The target is the bacterial sn-glycerol-3-phosphate ABC transporter ATP-binding protein UgpC.

Target sequence: MATLSLQHIDKIYDNNVQAVFDFNLEVKDGELIVLVGPSGCGKSTTLRMVAGLEDISNGKLLLDGKDITQAPAKDRDMAMVFQNYALYGHMTVYENMAFSLTMRNEDPNVIHKKVLAAAEILNLTTQLNKKPSQLSGGQRQRVAMGRSIVRTPKVFLFDEPLSNLDAKLRGSTRREILLLHKRLKATMLYVTHDQTEALTLADRIVCMSMGHVQQVGTPLELYDTPANLFVAGFIGLPPMNFFDVNVNKGRLEGKGFAISLSDNDKKTLKNYEGKTIVLGVRPENVILGNDVGIKVTLNENLGMNTLVHGNIEGGTKITGKIRGWCDYKAGDNIKVSFDRMHFFDKETTNAIRGEVK

Starting minibinder: EIKNLLKEMEKKPEEEQKEIFDEVLEMAKEYIKKDKEKALEFIYILMKLFKKHQKWFEKKYGGKFDADSLEYYLLYQFNKGDSDLDLKKFL

In silico complex, binder last:
């Protein structure tokens, strides 16, 4: 059982470059939190500060209500889960999993019980006498997880654990991490630049950019109610379509199209009459209809859905994810409508919402 | 091969073994970019030396590292391929 509280955390390096700005997060016992964002956004720096591998410049870090801000890494009761290539090749699976406990001088009988228990969880019981070179990539990953599980830490830390894996192994390992979390119900912090990992693994996501938290919420909240333009563009595949549009008496007027607003959207945009905003439309919300003309440039059939890439009159690009098999060709003209729209302030980039939060 | 290296190091005077730690640390850092298997062998040697002289090394680093946290630090460096983090920063 472990709760974690990050309060006004800053990281300022010796060259006065600030990497993390006023990071606040309350982590409940058993939560899997994913920090996501582009390279250099502060996610790895934040994880290192939690681990005690990087000093905290300002703010407080509490573990189960105890201030550990200045505690060395050894006193934090945390374990970083390493990738499969961090296994000692001359040692067996058993010896690799036991290594940390051996270094603590734990009783060999206790070590044996802990290694066997971890091996059962990880389905490695028949592999204990093998060396890493005798294992598949997936088996080596499970051994690496076993090295952390045998220590029974309060918090598990994952720093881009899938970044070195090929696409096939990445998916299966992600599922194993998810299943492990569900079984252990342990508190976990997970850092990645990959939104698929964030959307599928997280209880809550911390989306970061340029050292700042952009939004904290469930995968559904970040997807369905993105707080700003950055989150809206970062979460979702394919990415959300964005258009500059002018609000004009119940209509949105863009380059090469105009659409009528619903009564609810009119209320949301009441203070934006005559102004330019950013309209966001997710590809799956581009449906066949009569509102916007598109000249198709590329058609990608995915089976149950077709990705249609095209240009609106005037050259603006758009991607739609249309249900079913569509046999459009480059140069074809189709018409679409938008069944869900997002609105963003052009200046602040913040989502424009009426009463939703 | 690694077992033979450890046996030869254990034959050396205790003070010399402590000084060899720094040399092996630099070799581990060097090999992270060149040969990851060799780098892990050096990390293993560092862990064995640290364990053998644990009280001395804990005092040297101001009590910031035990064997577990040292291994974490070394494997974190290994995993990132980055040698910028220095054990002395935690003194």
């Amino acid at each position: 059982m472990a709760t974690l509280s990050l309060q006004h955390i800053d990281k300022i390096y010796d060259n006065n470059v600030q990497a993390v700005f006023d990071f606040n997060l309350e982590v409940k016992d058993g939560e899997l939190i994913v920090l996501v964002g582009p390279s250099g956004c502060g996610k790895s720096t934040t994880l290192r500060m939690v681990a005690g591998l990087e000093d905290i410049s300002n703010g407080k870090l509490l573990l189960d209500g105890k201030d550990i801000t200045q505690a060395p890494a050894k006193d934090r009761d945390m374990a970083m889960v390493f990738q499969n290539y961090a296994l000692y090749g001359h040692m067996t699976v058993y010896e690799n999993m036991a290594f940390s406990l051996t270094m603590r001088n734990e009783d060999p009988n206790v070590i044996h019980k802990k290694v066997l228990a971890a091996a059962e969880i990880l389905n490695l019981t028949t592999q204990l006498n093998k060396k890493p070179s005798q294992l598949s990539g997936g088996q080596r990953q499970r051994v690496a997880m076993g090295r952390s599980i045998v220590r029974t830490p309060k918090v598990f830390l994952f720093d881009e654990p899938l970044s070195n894996l090929d696409a096939k192994l990445r998916g299966s390992t992600r599922r194993e991490i998810l299943l492990l979390h569900k079984r252990l119900k342990a508190t976990m912090l997970y850092v990645t630049h990959d939104q698929t990992e964030a959307l599928t693994l997280a209880d809550r996501i911390v989306c970061m950019s340029m050292g700042h938290v952009q939004q904290v919420g469930t995968p559904l909240e970040l997807y369905d109610t993105p707080a700003n333009l950055f989150v809206a563009g970062f979460i979702g595949l394919p990415p959300m379509n964005f258009f500059d549009v002018n609000v004009n008496k119940g209509r949105l007027e863009g380059k090469g199209f105009a659409i009528s607003l619903s009564d609810n959207d009119k209320k949301t945009l009441k203070n934006y009459e005559g102004k330019t905003i950013v309209l966001g439309v997710r590809p799956e919300n581009v449906i066949l209809g009569n509102d916007v003309g598109i000249k198709v440039t590329l058609n990608e059939n995915l089976g149950m859905n077709t990705l249609v890439h095209g240009n609106i009159e005037g050259g603006t690009k758009i991607t739609g994810k249309i249900r079913g098999w569509c046999d459009y060709k480059a140069g074809d003209n189709i018409k679409v409508s938008f069944d869900r729209m997002h609105f963003f302030d052009k200046e602040t980039t913040n989502a424009i919402r009426g009463e939703v939060k | 091969e690694i077992k033979n290296l450890l046996k030869e190091m254990e034959k050396k005077p205790e003070e010399e073994q402590k000084e060899i730690f720094d040399e092996v640390l630099e070799m581990a850092k060097e090999y992270i970019k060149k040969d990851k298997e060799k780098a892990l062998e050096f990390i293993y040697i560092l862990m064995k030396l640290f364990k053998k002289h644990q009280k001395w090394f804990e005092k040297k680093y101001g009590g910031k590292f035990d064997a577990d946290s040292l291994e974490y630090y070394l494997l974190y460096q290994f995993n990132k391929g980055d040698s910028d983090l220095d054990l002395k920063k935690f003194l």

All structures and changes in binding are computational predictions, unconfirmed by measurement.

Trial 1. Binder Asp66 rests against target Lys74, while binder Glu71 touches target Phe99, hydrogen-bonds to Tyr88 and forms a salt bridge with Arg147. What do D66W and E71D do?

Prediction: The variant scores below the starting design, which remains the current lead. Trp66 lies against target Arg104 instead, Asp71 keeps the glutamate's partners, and binder Tyr76 loses its hydrogen bond to target Arg48. Either edit could be responsible.

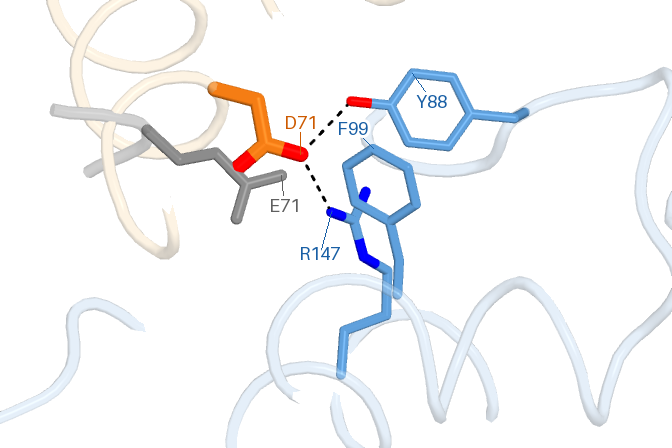
E71D with target Tyr88, Phe99 and Arg147, showing the old side chain in gray, the new in orange and target residues in blue. The close-ups each come from a single predicted structure, whose polar contacts are dashed; the discussion ignores those that don't recur across predictions.

Trial 2. Binder Tyr44 nestles among target Tyr88, His90, Met91 and Phe99, and binder Asn79 only grazes the target around Gln83. How do Y44H and N79M fare?

Prediction: The modelled interface deteriorates, and neither edit is kept. His44 retains those neighbours and hydrogen-bonds to target His90, while Met79 meets target Phe82 and Gln83. Despite the added contacts, a smaller, more polar ring may suit the largely hydrophobic patch less well.

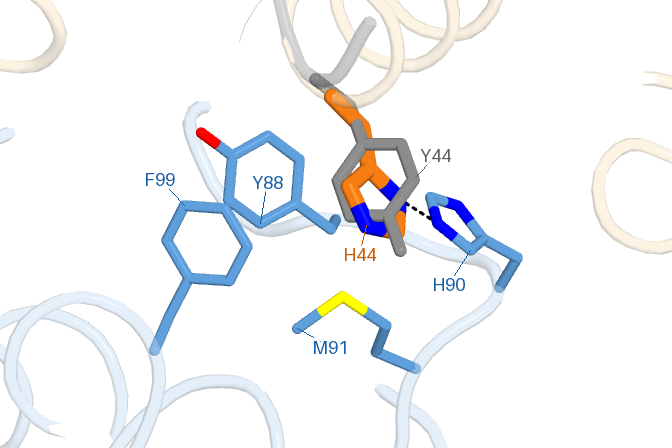
Y44H with target Tyr88, His90, Met91 and Phe99.

Trial 3. Binder Tyr72 contacts target Ala79 and Phe82 and hydrogen-bonds to Arg151. Binder Lys80 pairs with target Asp159, and binder Phe90 touches target Leu53. What follows from Y72H, K80F and F90M?

Prediction: The variant scores about level with the current lead, which stays. His72 exchanges target Arg151 for Met80, Phe80 touches target Asp159 without a salt bridge, and Met90 still reaches target Leu53. The lost polar bonds seem dispensable or compensated.

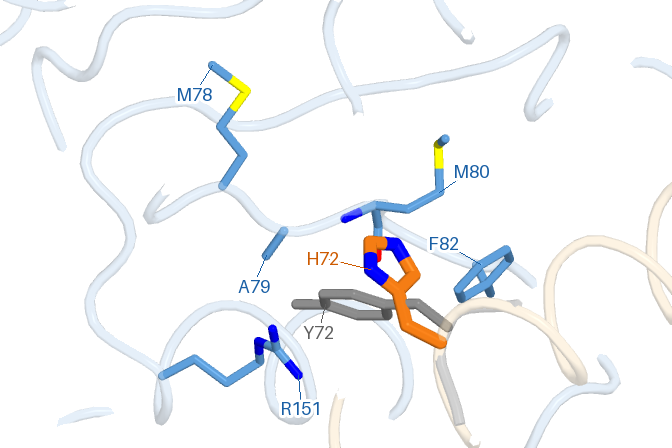
Y72H with target Ala79, Met80, Phe82 and Arg151.

Trial 4. Binder Ile43 skims target Tyr88, while binder Asp66 and Ala67 touch target Lys74 and Met103, respectively. What happens with I43F, D66F and A67R?

Prediction: The design underperforms badly in silico and is dropped. Phe43 gains nothing, Phe66 has no lasting partner, and Arg67 hydrogen-bonds to the backbone of target Arg104. Binder Asp68 loses its salt bridge to target Arg151, and binder Glu71 its hydrogen bond to target Tyr88. Removing an acid and adding a base beside the target's arginines plausibly disrupts this network.

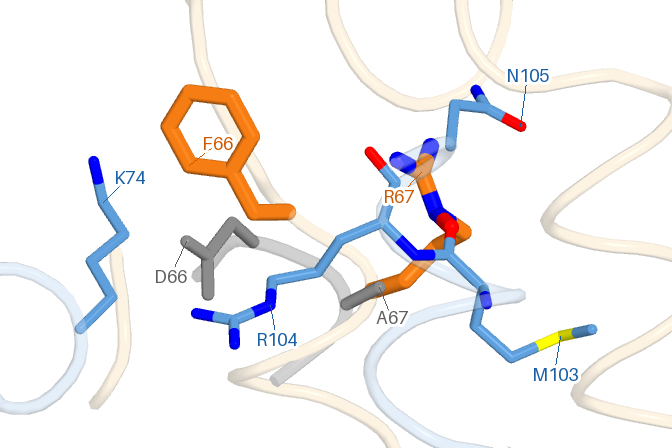
A67R and D66F with target Lys74, Met103, Arg104 and Asn105.

Trial 5. Binder Lys48 has no stable target contact, binder Phe65 brushes target Lys74, and binder Tyr72 meets target Ala79, Phe82 and Arg151. How do K48L, F65V and Y72D compare?

Prediction: This design outperforms the current lead in silico and replaces it. Asp72, on helix 4, touches target Met80 and forms a salt bridge with Arg151. Leu48 and Val65 make little or no contact, so the new charge pair is the likeliest explanation, though it is not tested alone.

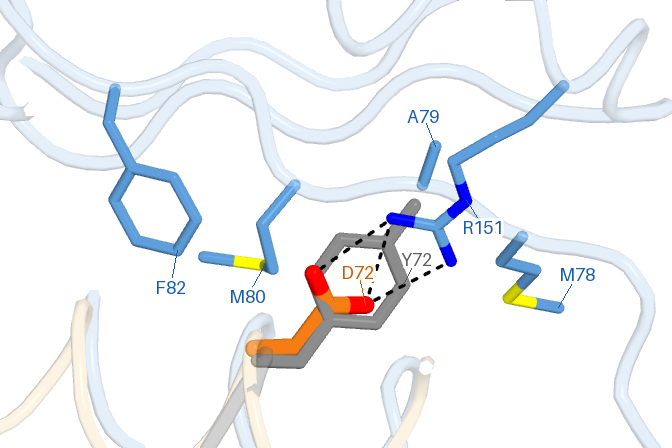
Y72D with target Ala79, Met80, Phe82 and Arg151.

Trial 6. Binder Tyr76 hydrogen-bonds to target Arg48 and Asp159 and lies against Leu53, Met80 and Phe82. Binder Phe78 touches target Tyr85. What do Y76D and F78L bring?

Prediction: The modelled interface improves, and both edits carry forward. Asp76 contacts target Arg48, Leu53 and Phe82, Leu78 keeps target Tyr85, and the backbone of binder Gly63 gains a hydrogen bond to target Lys74. Placing an acid near target Arg48 may outweigh repulsion from nearby Asp159.

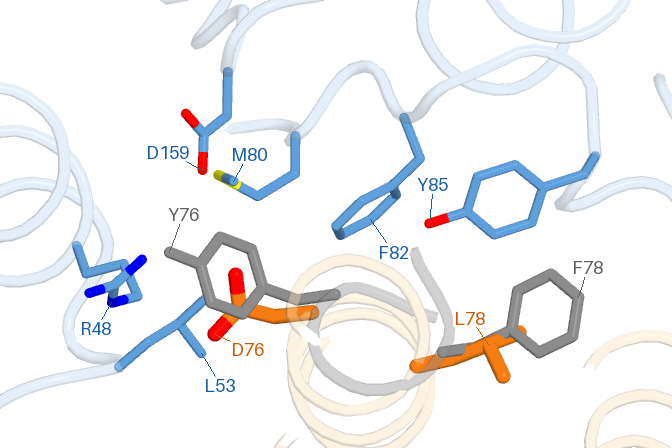
Y76D and F78L with target Arg48, Leu53, Phe82, Tyr85 and Asp159.

Trial 7. Binder Lys64 lightly brushes target Pro72 and Lys74, and binder Asn79 now hydrogen-bonds to target Gln83 and Tyr85. What is the effect of K64R and N79F?

Prediction: Expected binding is about the same, so the current lead stands. Arg64 settles against target Pro72, and Phe79 against target Phe82, Gln83, Tyr85 and Ala86. The added packing may simply offset the lost hydrogen bonds.

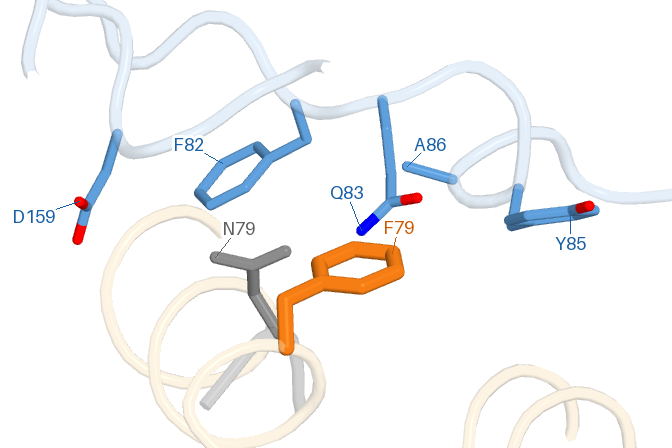
N79F with target Phe82, Gln83, Tyr85 and Ala86.

Trial 8. Binder Lys80 now sits against the similarly charged target Arg48, while binder Leu85, in a loop, has no regular target partner. How do K80R and L85F perform?

Prediction: The variant is expected to be a stronger binder and becomes the current lead. Arg80 still faces target Arg48 and Phe85 stays off the interface, so their contacts do not explain the gain. A new salt bridge from binder Lys89 to target Asp14 may contribute.

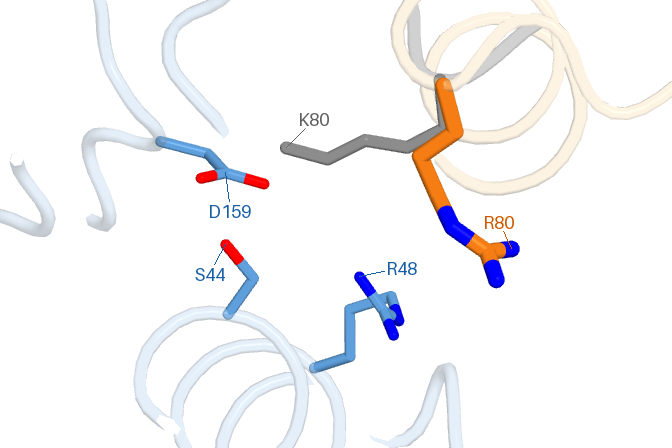
K80R with target Ser44, Arg48 and Asp159.

Trial 9. Binder Asp72 touches target Met80 and pairs with Arg151, and binder Leu78 leans on target Tyr85. What comes of D72E and L78F?

Prediction: The design roughly ties with the current lead and is not adopted. Glu72 keeps the salt bridge and adds target Phe82 and a hydrogen bond to the Met80 backbone. Phe78 adds target Ala86, but binder Leu40 and Tyr73 lose contacts. Charge appears to matter more than length at position 72.

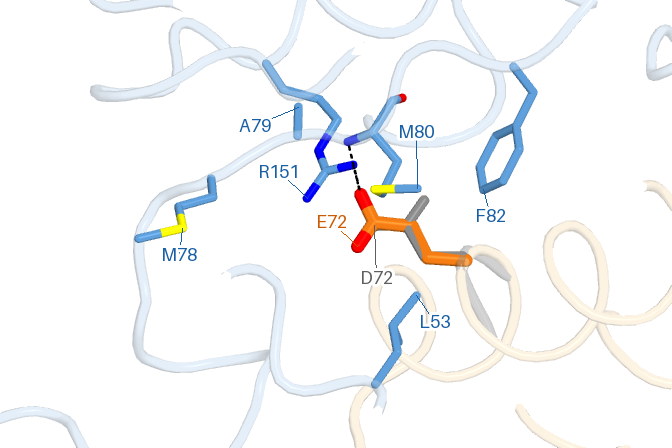
D72E with target Met80, Phe82 and Arg151.

Trial 10. Binder Glu26, on helix 2, makes no sustained target contact, while binder Leu75 sits against target Phe82 and Ala86. Where do E26K and L75I leave the design?

Prediction: The modelled interface is about as good as before, and the current lead is retained. Lys26 remains unengaged and Ile75 keeps both partners, suggesting that either aliphatic side chain fits.

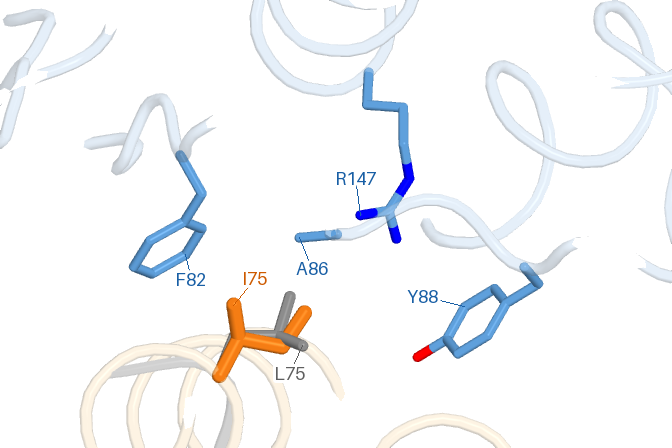
L75I with target Phe82, Ala86, Tyr88 and Arg147.

Trial 11. Binder Met47 lies against target Phe99 and Met103. Binder Asp68 hydrogen-bonds to target Ser100 and forms salt bridges with Arg104 and Arg151. What do M47D and D68R do?

Prediction: The variant scores far below the current lead and is discarded. Arg68 puts positive charge beside both target arginines. Asp47 hydrogen-bonds to target Tyr88 but loses Met103. Charge repulsion and an acid in a hydrophobic patch could both be costly.

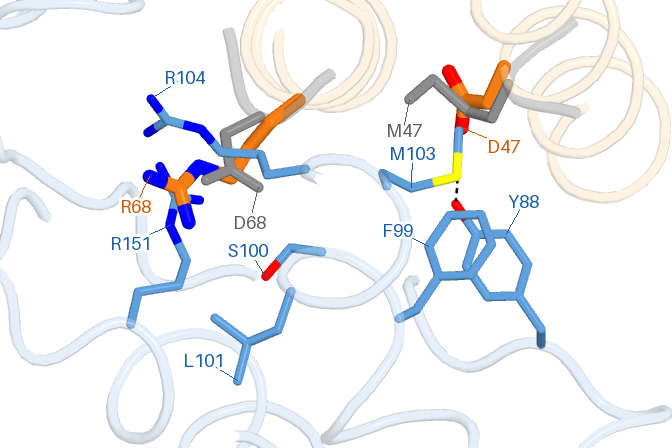
D68R and M47D with target Tyr88, Phe99, Met103, Arg104 and Arg151.

Trial 12. Binder Tyr44 contacts target Tyr88, His90, Met91 and Phe99, and binder Arg80 adjoins target Arg48. How does the design respond to Y44D and R80S?

Prediction: It is expected to be a much weaker binder, and the edits are set aside. Asp44 keeps target Tyr88 and hydrogen-bonds to His90 but loses Met91 and Phe99, while Ser80 scarcely reaches target Arg48. Binder Met47 and Lys51 also lose contacts. Together with Y44H, this suggests that the large ring helps seat helix 3, though neither trial isolates it.

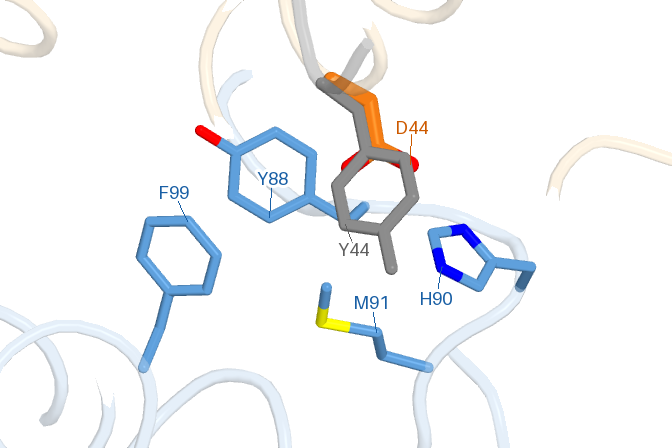
Y44D with target Tyr88, His90, Met91 and Phe99.

Trial 13. Binder Ala67 touches target Met103, and binder Glu71 engages target Tyr88, Phe99 and Arg147. What results from A67N and E71V?

Prediction: The modelled interface deteriorates sharply, so neither edit is kept. Asn67 adds a hydrogen bond to the backbone of target Met103, but Val71 hardly reaches the glutamate's partners. Losing the salt bridge to target Arg147 and the hydrogen bond to Tyr88 is the probable cause.

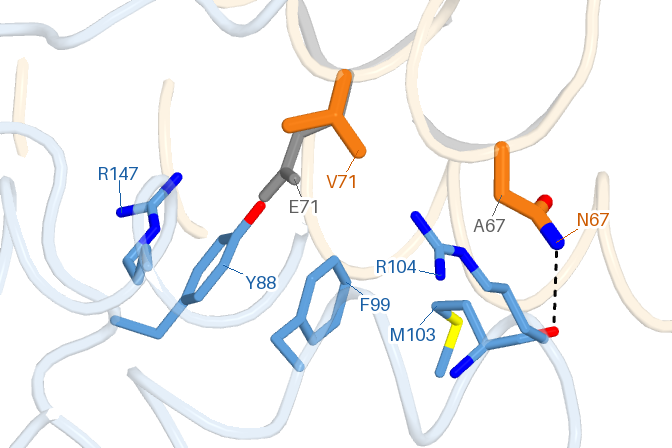
E71V and A67N with target Tyr88, Phe99, Met103 and Arg147.

The best design comes from trial 8. It carries K48L, F65V, Y72D, Y76D, F78L, K80R and L85F, scores far above the start and has a confidently predicted interface.

Final sequence: EIKNLLKEMEKKPEEEQKEIFDEVLEMAKEYIKKDKEKALEFIYILMLLFKKHQKWFEKKYGGKVDADSLEDYLLDQLNRGDSDFDLKKFL

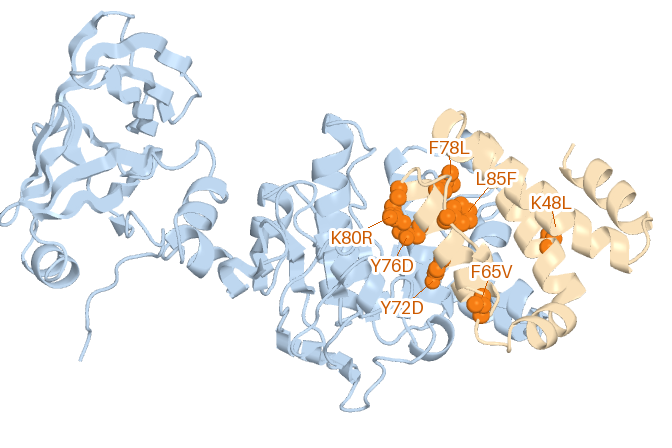
The final complex, with the target pale blue, the binder pale orange and side chains that differ from the start as orange spheres.

Against this target, the predictions favor acids along binder helix 4 facing the target's arginines: Asp68 with Arg104 and Arg151, Glu71 with Arg147, and Asp or Glu at 72 with Arg151. Binder Asp76 also forms a salt bridge with target Arg48 in the final model.

They also favor hydrophobic packing, with binder Tyr44 and Met47 around target Phe99, Leu or Ile at binder position 75 against target Phe82, and Leu or Phe at 78 against target Tyr85. Binder position 79 accepts Asn or Phe.

Because the edits come in groups, these preferences are inferences. The changes to avoid on the binder appear to be positive charge at 67 or 68, aromatics at 66, smaller polar residues at 44 or 47, and loss of the acid at 71, even when the replacement offers a new hydrogen bond.